The starting design is a nanobody that rests its CDR2 and CDR3 loops against strands and loops of the target, a Kre9/Knh1-like N-terminal domain-containing protein from Rasamsonia. All structures and binding outcomes here are computed, not measured.

Starting nanobody: QVQLVESGGGLVQAGGSLRLSCAASGRTSSIASMGWFRQAPGKERESVAAIYRRLDFTHYADSVKGRFTISRDNSKNTVYLQMNSLKPEDTAVYYCAASKGLALGKSGDVDYWGQGTQVTVSS

Target: MRFFQSLAAVAAFCSSALALTVTSPTAGDIWDFSTPKDIRFQANPNDPPVVSIILIQPRSNWQTKLADNVNVTEGHYTTQPNPSVPNGKGYVIELTDGNGEVAHSAPFTVQKGLNKYLHCGYLE

In silico complex, binder last:
């Protein structure tokens, strides 16, 4: 056997489950989107070459598109500042090829530091 | 290539309970989310509840929180809507819905619809 039997079985199972994998954010991360954030992912040769990136909070049905036409081989995407993302738990990054979800992150939290104070010039 | 078959609708008195079922068949591995929408006469179709295949989340419309519970039986590719403490304003056609994406909050998110089942709550 070229590889250990257990590694081969794990790799085959992971490949069937893991075409494209979001590696950051991780579970329990707390992000403030008013600053640039680095979304990281690991692609396989058979993955869709280009994806869109959607930020979604399923419990509230809130979502926004963060990016189109992201080349999966780049392995990351750095967001533009978006101070309008509401605070809350249970946010997920979804990668889609336009025909459905191809990967999503673990749930994470959005918590703006003092962003709501900065959004309103009166309150700075 | 996904078929959704609803069951469990009917007439019930206010304060009563009803359980809706939706069985998915076909290429169900493509489904990321399933849920229920409803349409009362003269109103827009609205999201009621959603459950996500690979995430431990549920969503409920404000008008049904605490009264309705969505659940999933993974072995049967079936989702359920347990409706308790029913009110006349819950009267509607209830549609099972499924999406290949995680969003299931508006009709435009839906890839597959069931045919609908009538729920009537008498006062």

Numbering runs sequentially along each chain, not by an antibody scheme. In CDR2, binder Y52, F57 and H59 gather around target P58 and R59, while binder R54 and L55 lean on target H104. In CDR3, binder K100 pairs backbone to backbone with target E101, and binder L102 lies against target I56, E94 and H104. Each round makes swaps in the working design, the best so far.

What happens to affinity when F57L and L102F enter the binder? Predicted affinity falls sharply. Binder F57 normally covers target P58, R59, G90 and P107, and binder L102 makes a backbone hydrogen bond to target E94. The variant has no reliable placement, so its contacts cannot explain the loss.

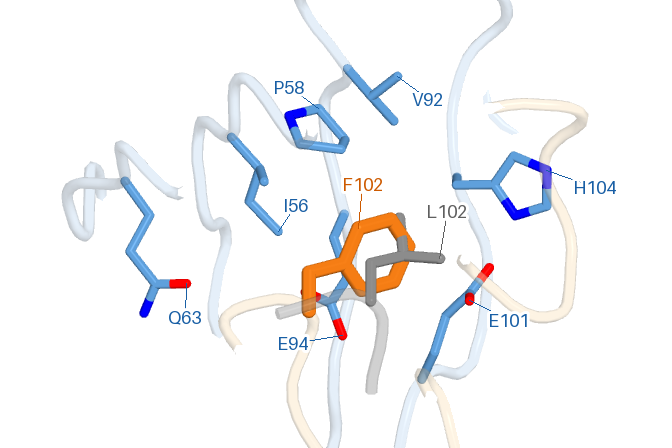
L102F beside target I56, V92, E94 and H104, with the old side chain gray, the new one orange and target residues blue. Here and below, any dashes link polar atoms that lie close in one sampled model; the discussion ignores those that don't recur across predictions.

Is binding tighter, looser or the same with A103G, G105W and K106V? Much looser, the prediction says. Beforehand, binder A103 grazes target I56 and Q63, binder G105 grazes target N61, and binder K106 has no lasting partner. Slight as these contacts are, the variant finds no convincing fit, and the cause is unclear.

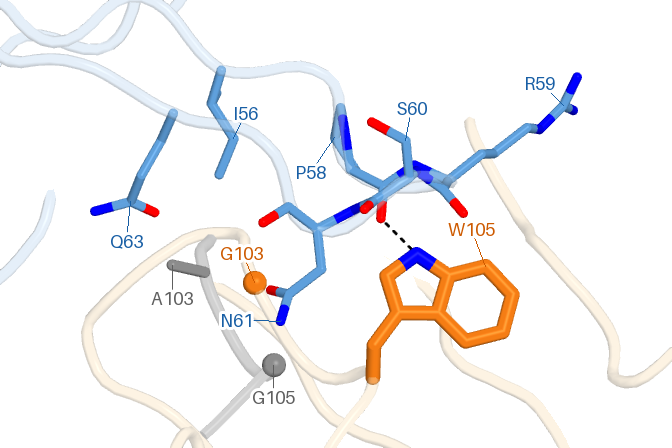
G105W and A103G near target I56, N61 and Q63.

If R54N, F57V and A103W were the only differences from the working design, would binding stay the same? No, it is predicted to decrease. Binder R54 starts against target H104, but the new arrangement is uncertain. Losing the broad ring of binder F57 may matter, as may crowding from the tryptophan.

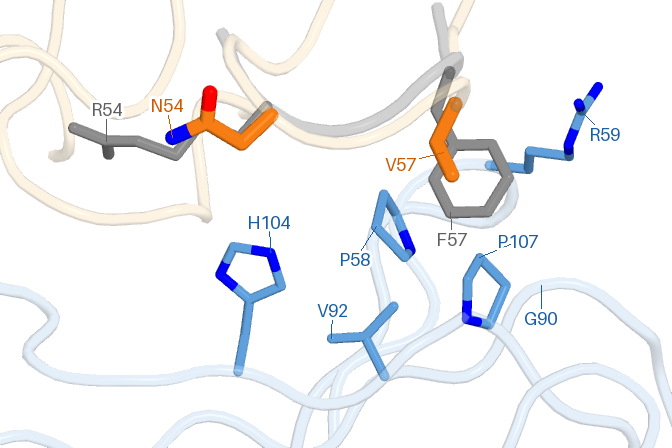
F57V and R54N with target P58, R59, H104 and P107.

Do Y52V, L55D and G105Y make a stronger binder, a weaker one, or no change? A far weaker predicted binder, with no settled position. In the working design, Y52 hydrogen-bonds to the backbone of target P58, and binder L55 covers target V92 and H104. A charged aspartate plausibly suits that greasy patch poorly, though it is not tested alone.

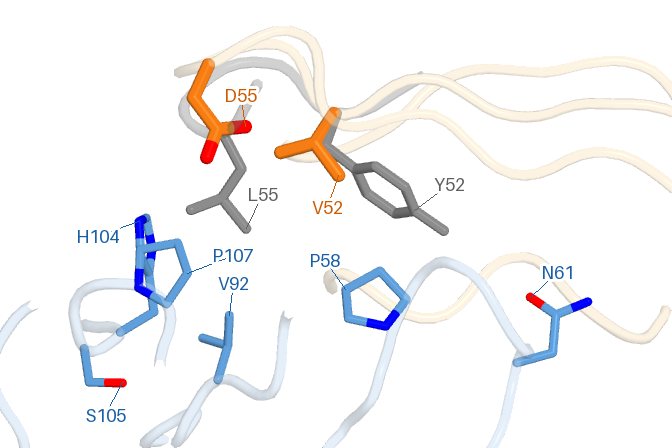
L55D and Y52V, laid onto the earlier design's pose, near target P58, V92 and H104.

How does affinity respond to L102M and G105L? Computed affinity falls. A flexible methionine replaces the branched leucine lying on target I56, E94 and H104, and a side chain appears beside target N61. Either could disturb the fit, but the modelled complex is too uncertain to tell.

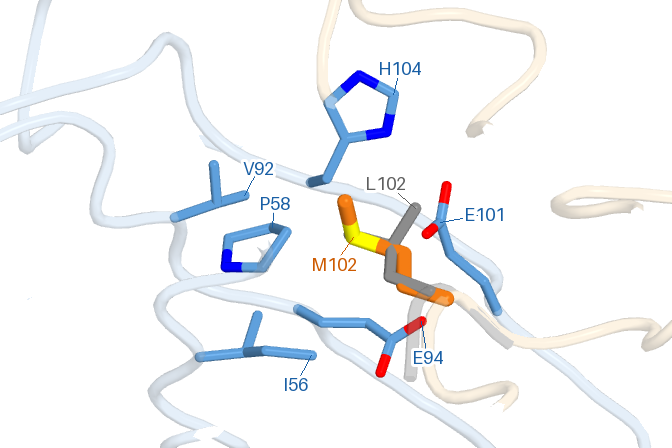
L102M among target I56, V92, E94 and H104.

What is the verdict on L55M, D56S and F57E: tighter, looser or the same? Looser, as modelled. Binder D56 only brushes target R59, whereas binder L55 and F57 cover largely nonpolar surface, including target V92 and P107. Glutamate is probably a poor substitute for a ring there, although no dependable new contacts emerge.

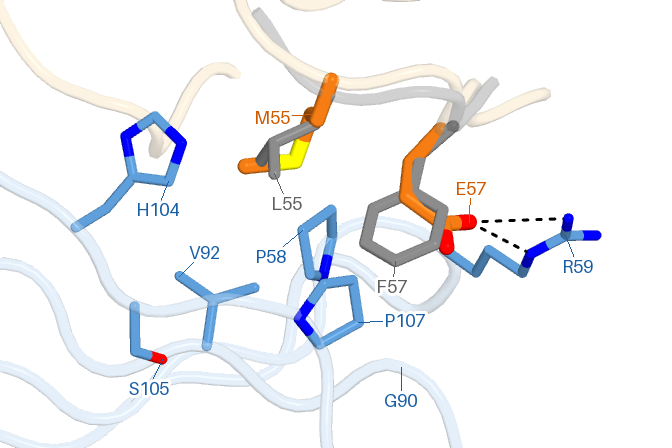
F57E and L55M facing target P58, R59, V92 and P107.

With H59F as the only difference, would binding remain the same? No, predicted binding increases, and H59F joins the working design. The histidine hydrogen-bonds to target N61 and the backbone of target R59. Phenylalanine gives up those bonds but still lies against both residues, which suggests that a well-seated ring can do the job without them.

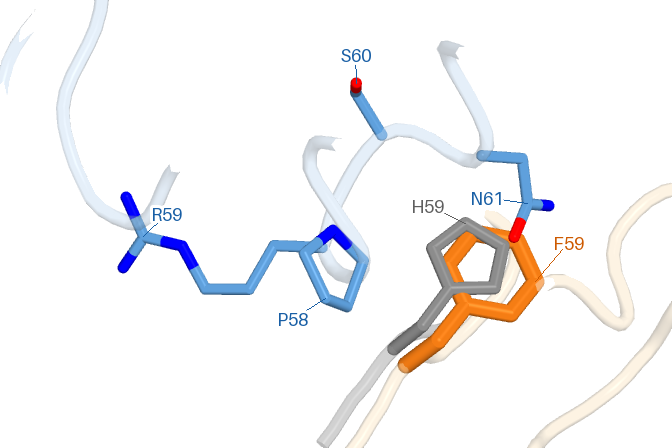
H59F next to target R59 and N61.

Where do L55F, F59H and G101N belong: stronger, weaker or unchanged? Far stronger, by prediction, and all three carry forward. Binder F55 keeps the leucine's contacts with target V92 and H104 and also reaches P107. Binder N101, replacing a glycine that hardly meets target E94, rests on target E94 and G100 and hydrogen-bonds to T96. Binder H59 regains its hydrogen bonds, and binder L102 trades contact with target E101 for V92. Since histidine has just fared worse than phenylalanine, the gain probably comes from the wider ring at 55, the new polar contact at 101, or both.

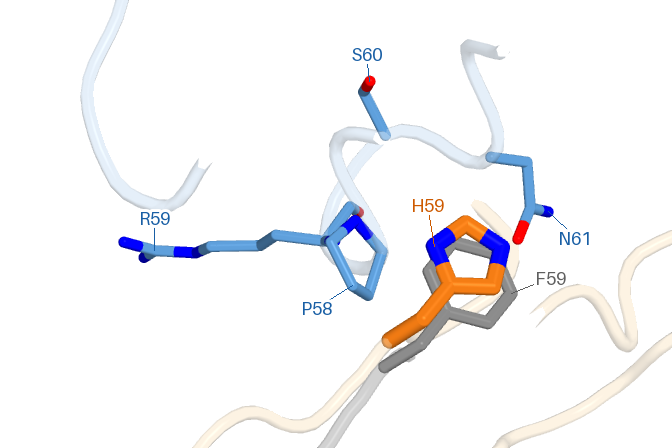
F59H next to target R59 and N61.

What happens to affinity when R54N and G105F are introduced? Predicted affinity rises, and both swaps stay. Binder N54 touches target H104, as the arginine does. Where glycine merely skims target N61, binder F105 spreads over target I56, N61, W62 and Q63. That added coverage is the likelier source of the gain, which comes even though binder Y52 loses its hydrogen bond to the target P58 backbone.

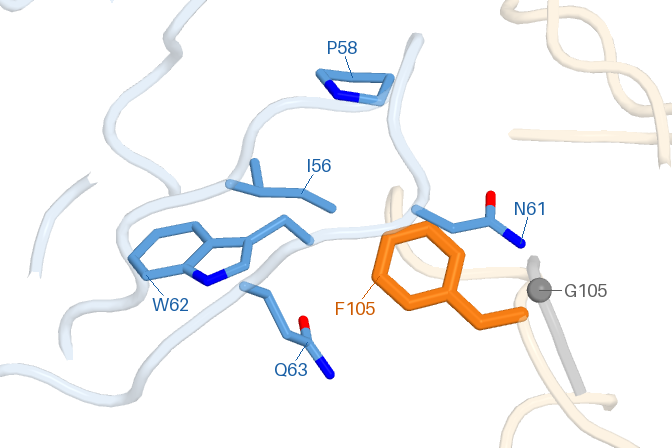
G105F with target I56, N61, W62 and Q63.

Tighter, looser or the same with F55Y, L102F and F105Y? Much looser in the prediction, with no trustworthy docking. The tyrosines add hydroxyls to rings that lie on target V92 and P107 and on target I56 and W62, respectively. Burying an unpartnered hydroxyl can be costly, but the extra bulk at binder 102 could also be responsible.

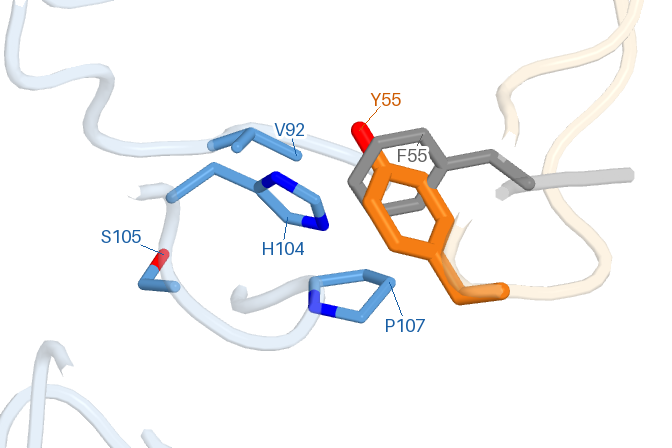
F55Y near target V92, H104 and P107.

If only A32K, Y52D and N54L changed, would binding hold? No, it is expected to decrease. Binder K32, in CDR1, makes fuller contact with target E101 than alanine does, and binder L54 still meets target H104. However, binder D52 loses the tyrosine's hold on target P58, and binder H59 loses its bond to the target R59 backbone. These losses seem to outweigh the gains, even with binder F105 now reaching target P58.

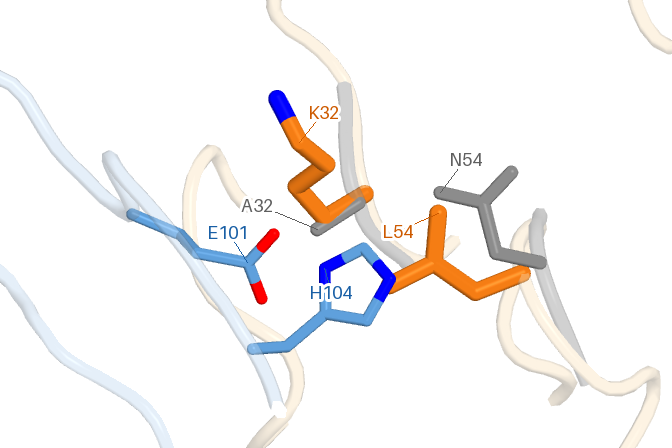
N54L and A32K with target E101 and H104.

Do F57Y and N101S sort as stronger, weaker or no change? Far weaker, as computed, and without a clear placement. In the working design, N101 hydrogen-bonds to target T96 and the backbone of target E101, a span serine may be too short to cover. The tyrosine also brings a hydroxyl toward the nonpolar surface around target V92 and P107. Neither effect is isolated.

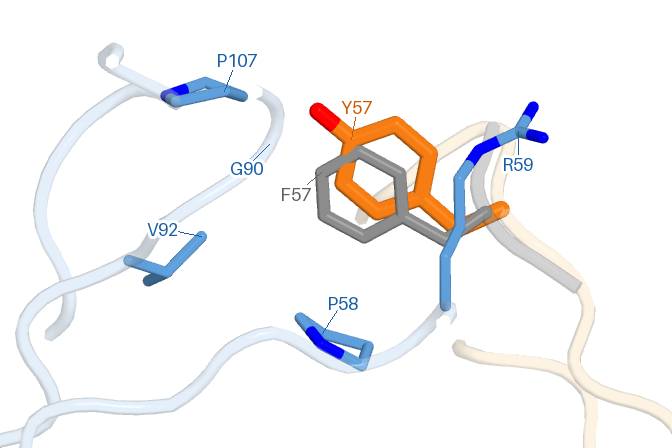
F57Y amid target P58, R59, G90, V92 and P107.

What do H59L and N101H do to affinity? Modelled affinity drops steeply. Binder L59 loses the histidine's hydrogen bonds and only skims target P58 and R59. Binder H101 bonds to target E94 in place of T96 and the E101 backbone. New contacts from binder K100 to the target N99 backbone and from binder F105 to target P58 apparently cannot compensate.

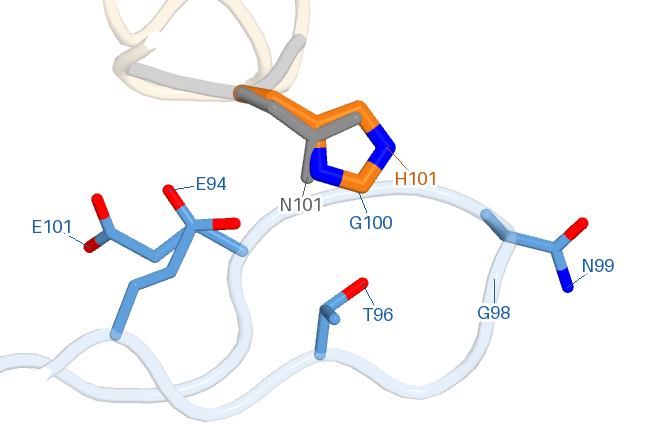
N101H beside target E94, T96, G100 and E101.

What is the verdict on N101F alone: tighter, looser or the same? Predicted binding is much looser. The ring lies against target T96, N99 and G100 but cannot make the asparagine's side-chain hydrogen bonds. Binder K100 exchanges its packing on target N99 for hydrogen bonding. This round suggests that a compact polar fit matters more at binder 101 than bulk does.

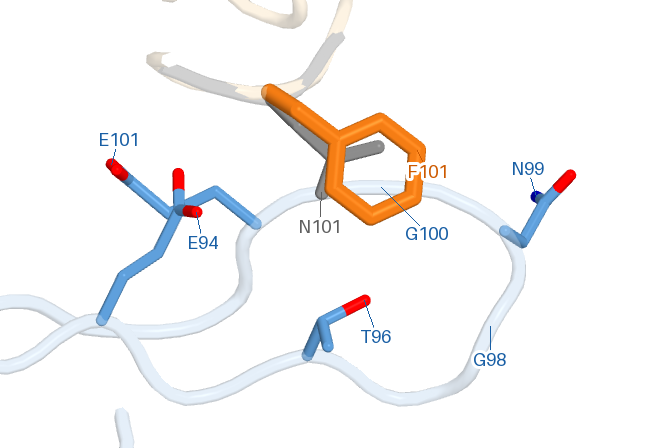
N101F beside target T96, N99, G100 and E101.

Were L102F the sole difference, would binding be unchanged? No, it is predicted to decrease greatly. The backbone hydrogen bond to target E94 survives, but the ring leaves the leucine's partners, target I56 and V92, for E101 and H104. Neighboring binder N101 also loses its bond to the target E101 backbone. Phenylalanine seems the wrong shape for this spot, which may contribute to the earlier losses involving it.

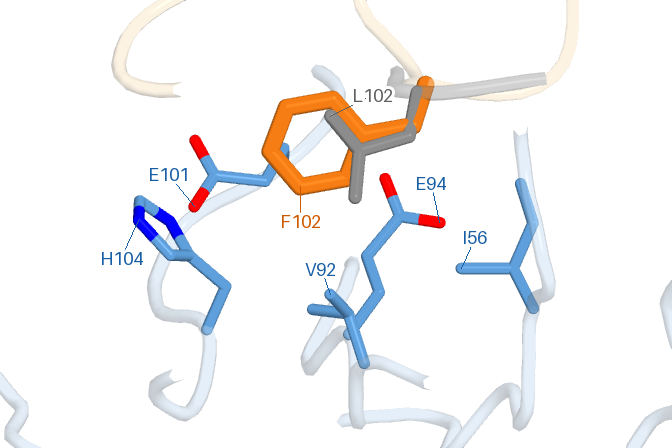
L102F among target I56, V92, E94, E101 and H104.

Which bin takes F55Q, F57T and H59Q: stronger, weaker or unchanged? Far weaker, according to the prediction. Binder Q55 keeps target P107 but loses V92 and H104, and binder T57 retains only a glancing touch on target R59. Binder Q59 still bonds to that arginine's backbone but loses target N61, while binder L102 slips from target V92 to H104. A new salt bridge between binder R53 and target E101 appears to be little recompense for the missing rings.

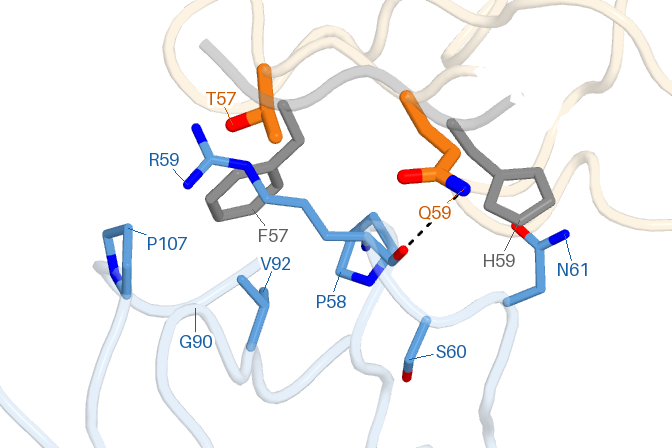
H59Q and F57T with target P58, R59, N61 and P107.

What happens to affinity with F55Y, T58S and L102W? Expected affinity falls a long way, and the variant cannot be placed with confidence. Binder T58 scarcely meets target R59, whereas binder F55 and L102 both cover target V92. Given the result for phenylalanine at binder 102, the still larger tryptophan is a reasonable suspect, though the other swaps may share the blame.

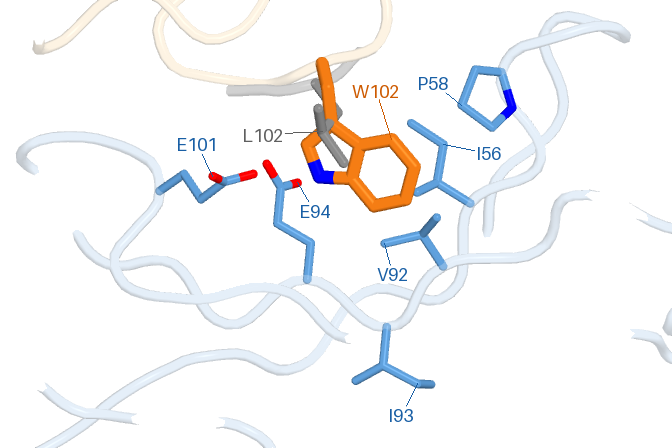
L102W, laid onto the earlier design's pose, near target I56, V92 and E94.

The best design overall carries R54N, L55F, G101N and G105F, with position 59 back at histidine. It is predicted to bind far better than the start, through a confidently modelled interface.

Final nanobody: QVQLVESGGGLVQAGGSLRLSCAASGRTSSIASMGWFRQAPGKERESVAAIYRNFDFTHYADSVKGRFTISRDNSKNTVYLQMNSLKPEDTAVYYCAASKNLALFKSGDVDYWGQGTQVTVSS

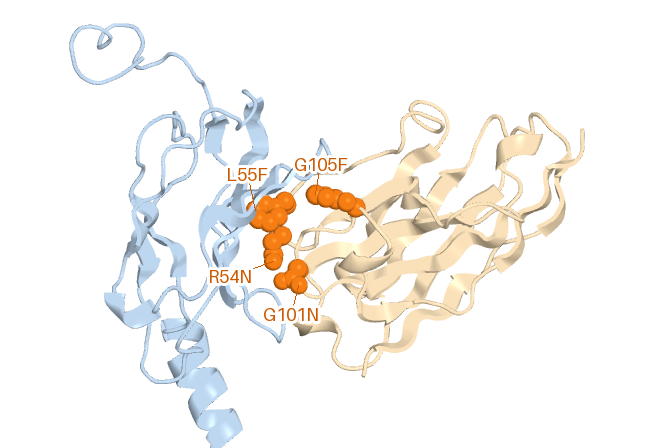
The whole final complex, with the target pale blue, the binder pale orange and side chains that differ from the start as orange spheres.

Against this target, the predictions favor a CDR2 rich in rings. Binder F55 and F57 cover the patch formed by target P58, G90, V92, H104 and P107, with binder Y52 also resting on the first of these. At binder 59, either histidine or phenylalanine lies well against target R59 and N61, and phenylalanine does better in the only direct comparison. In CDR3, the predictions favor a compact hydrogen-bonding asparagine at 101 facing target T96, and a leucine at 102 seated on target I56 and V92. Backbone hydrogen bonds tie this loop to target E94 and E101, and phenylalanine at binder 105 extends the interface to target W62 and Q63.

The clearest swaps to avoid are N101F and L102F, each of which sharply lowers predicted binding on its own. The predictions also disfavor designs that shrink the CDR2 rings or put charges or hydroxyls at binder 55 and 57, though that evidence comes only from combined swaps.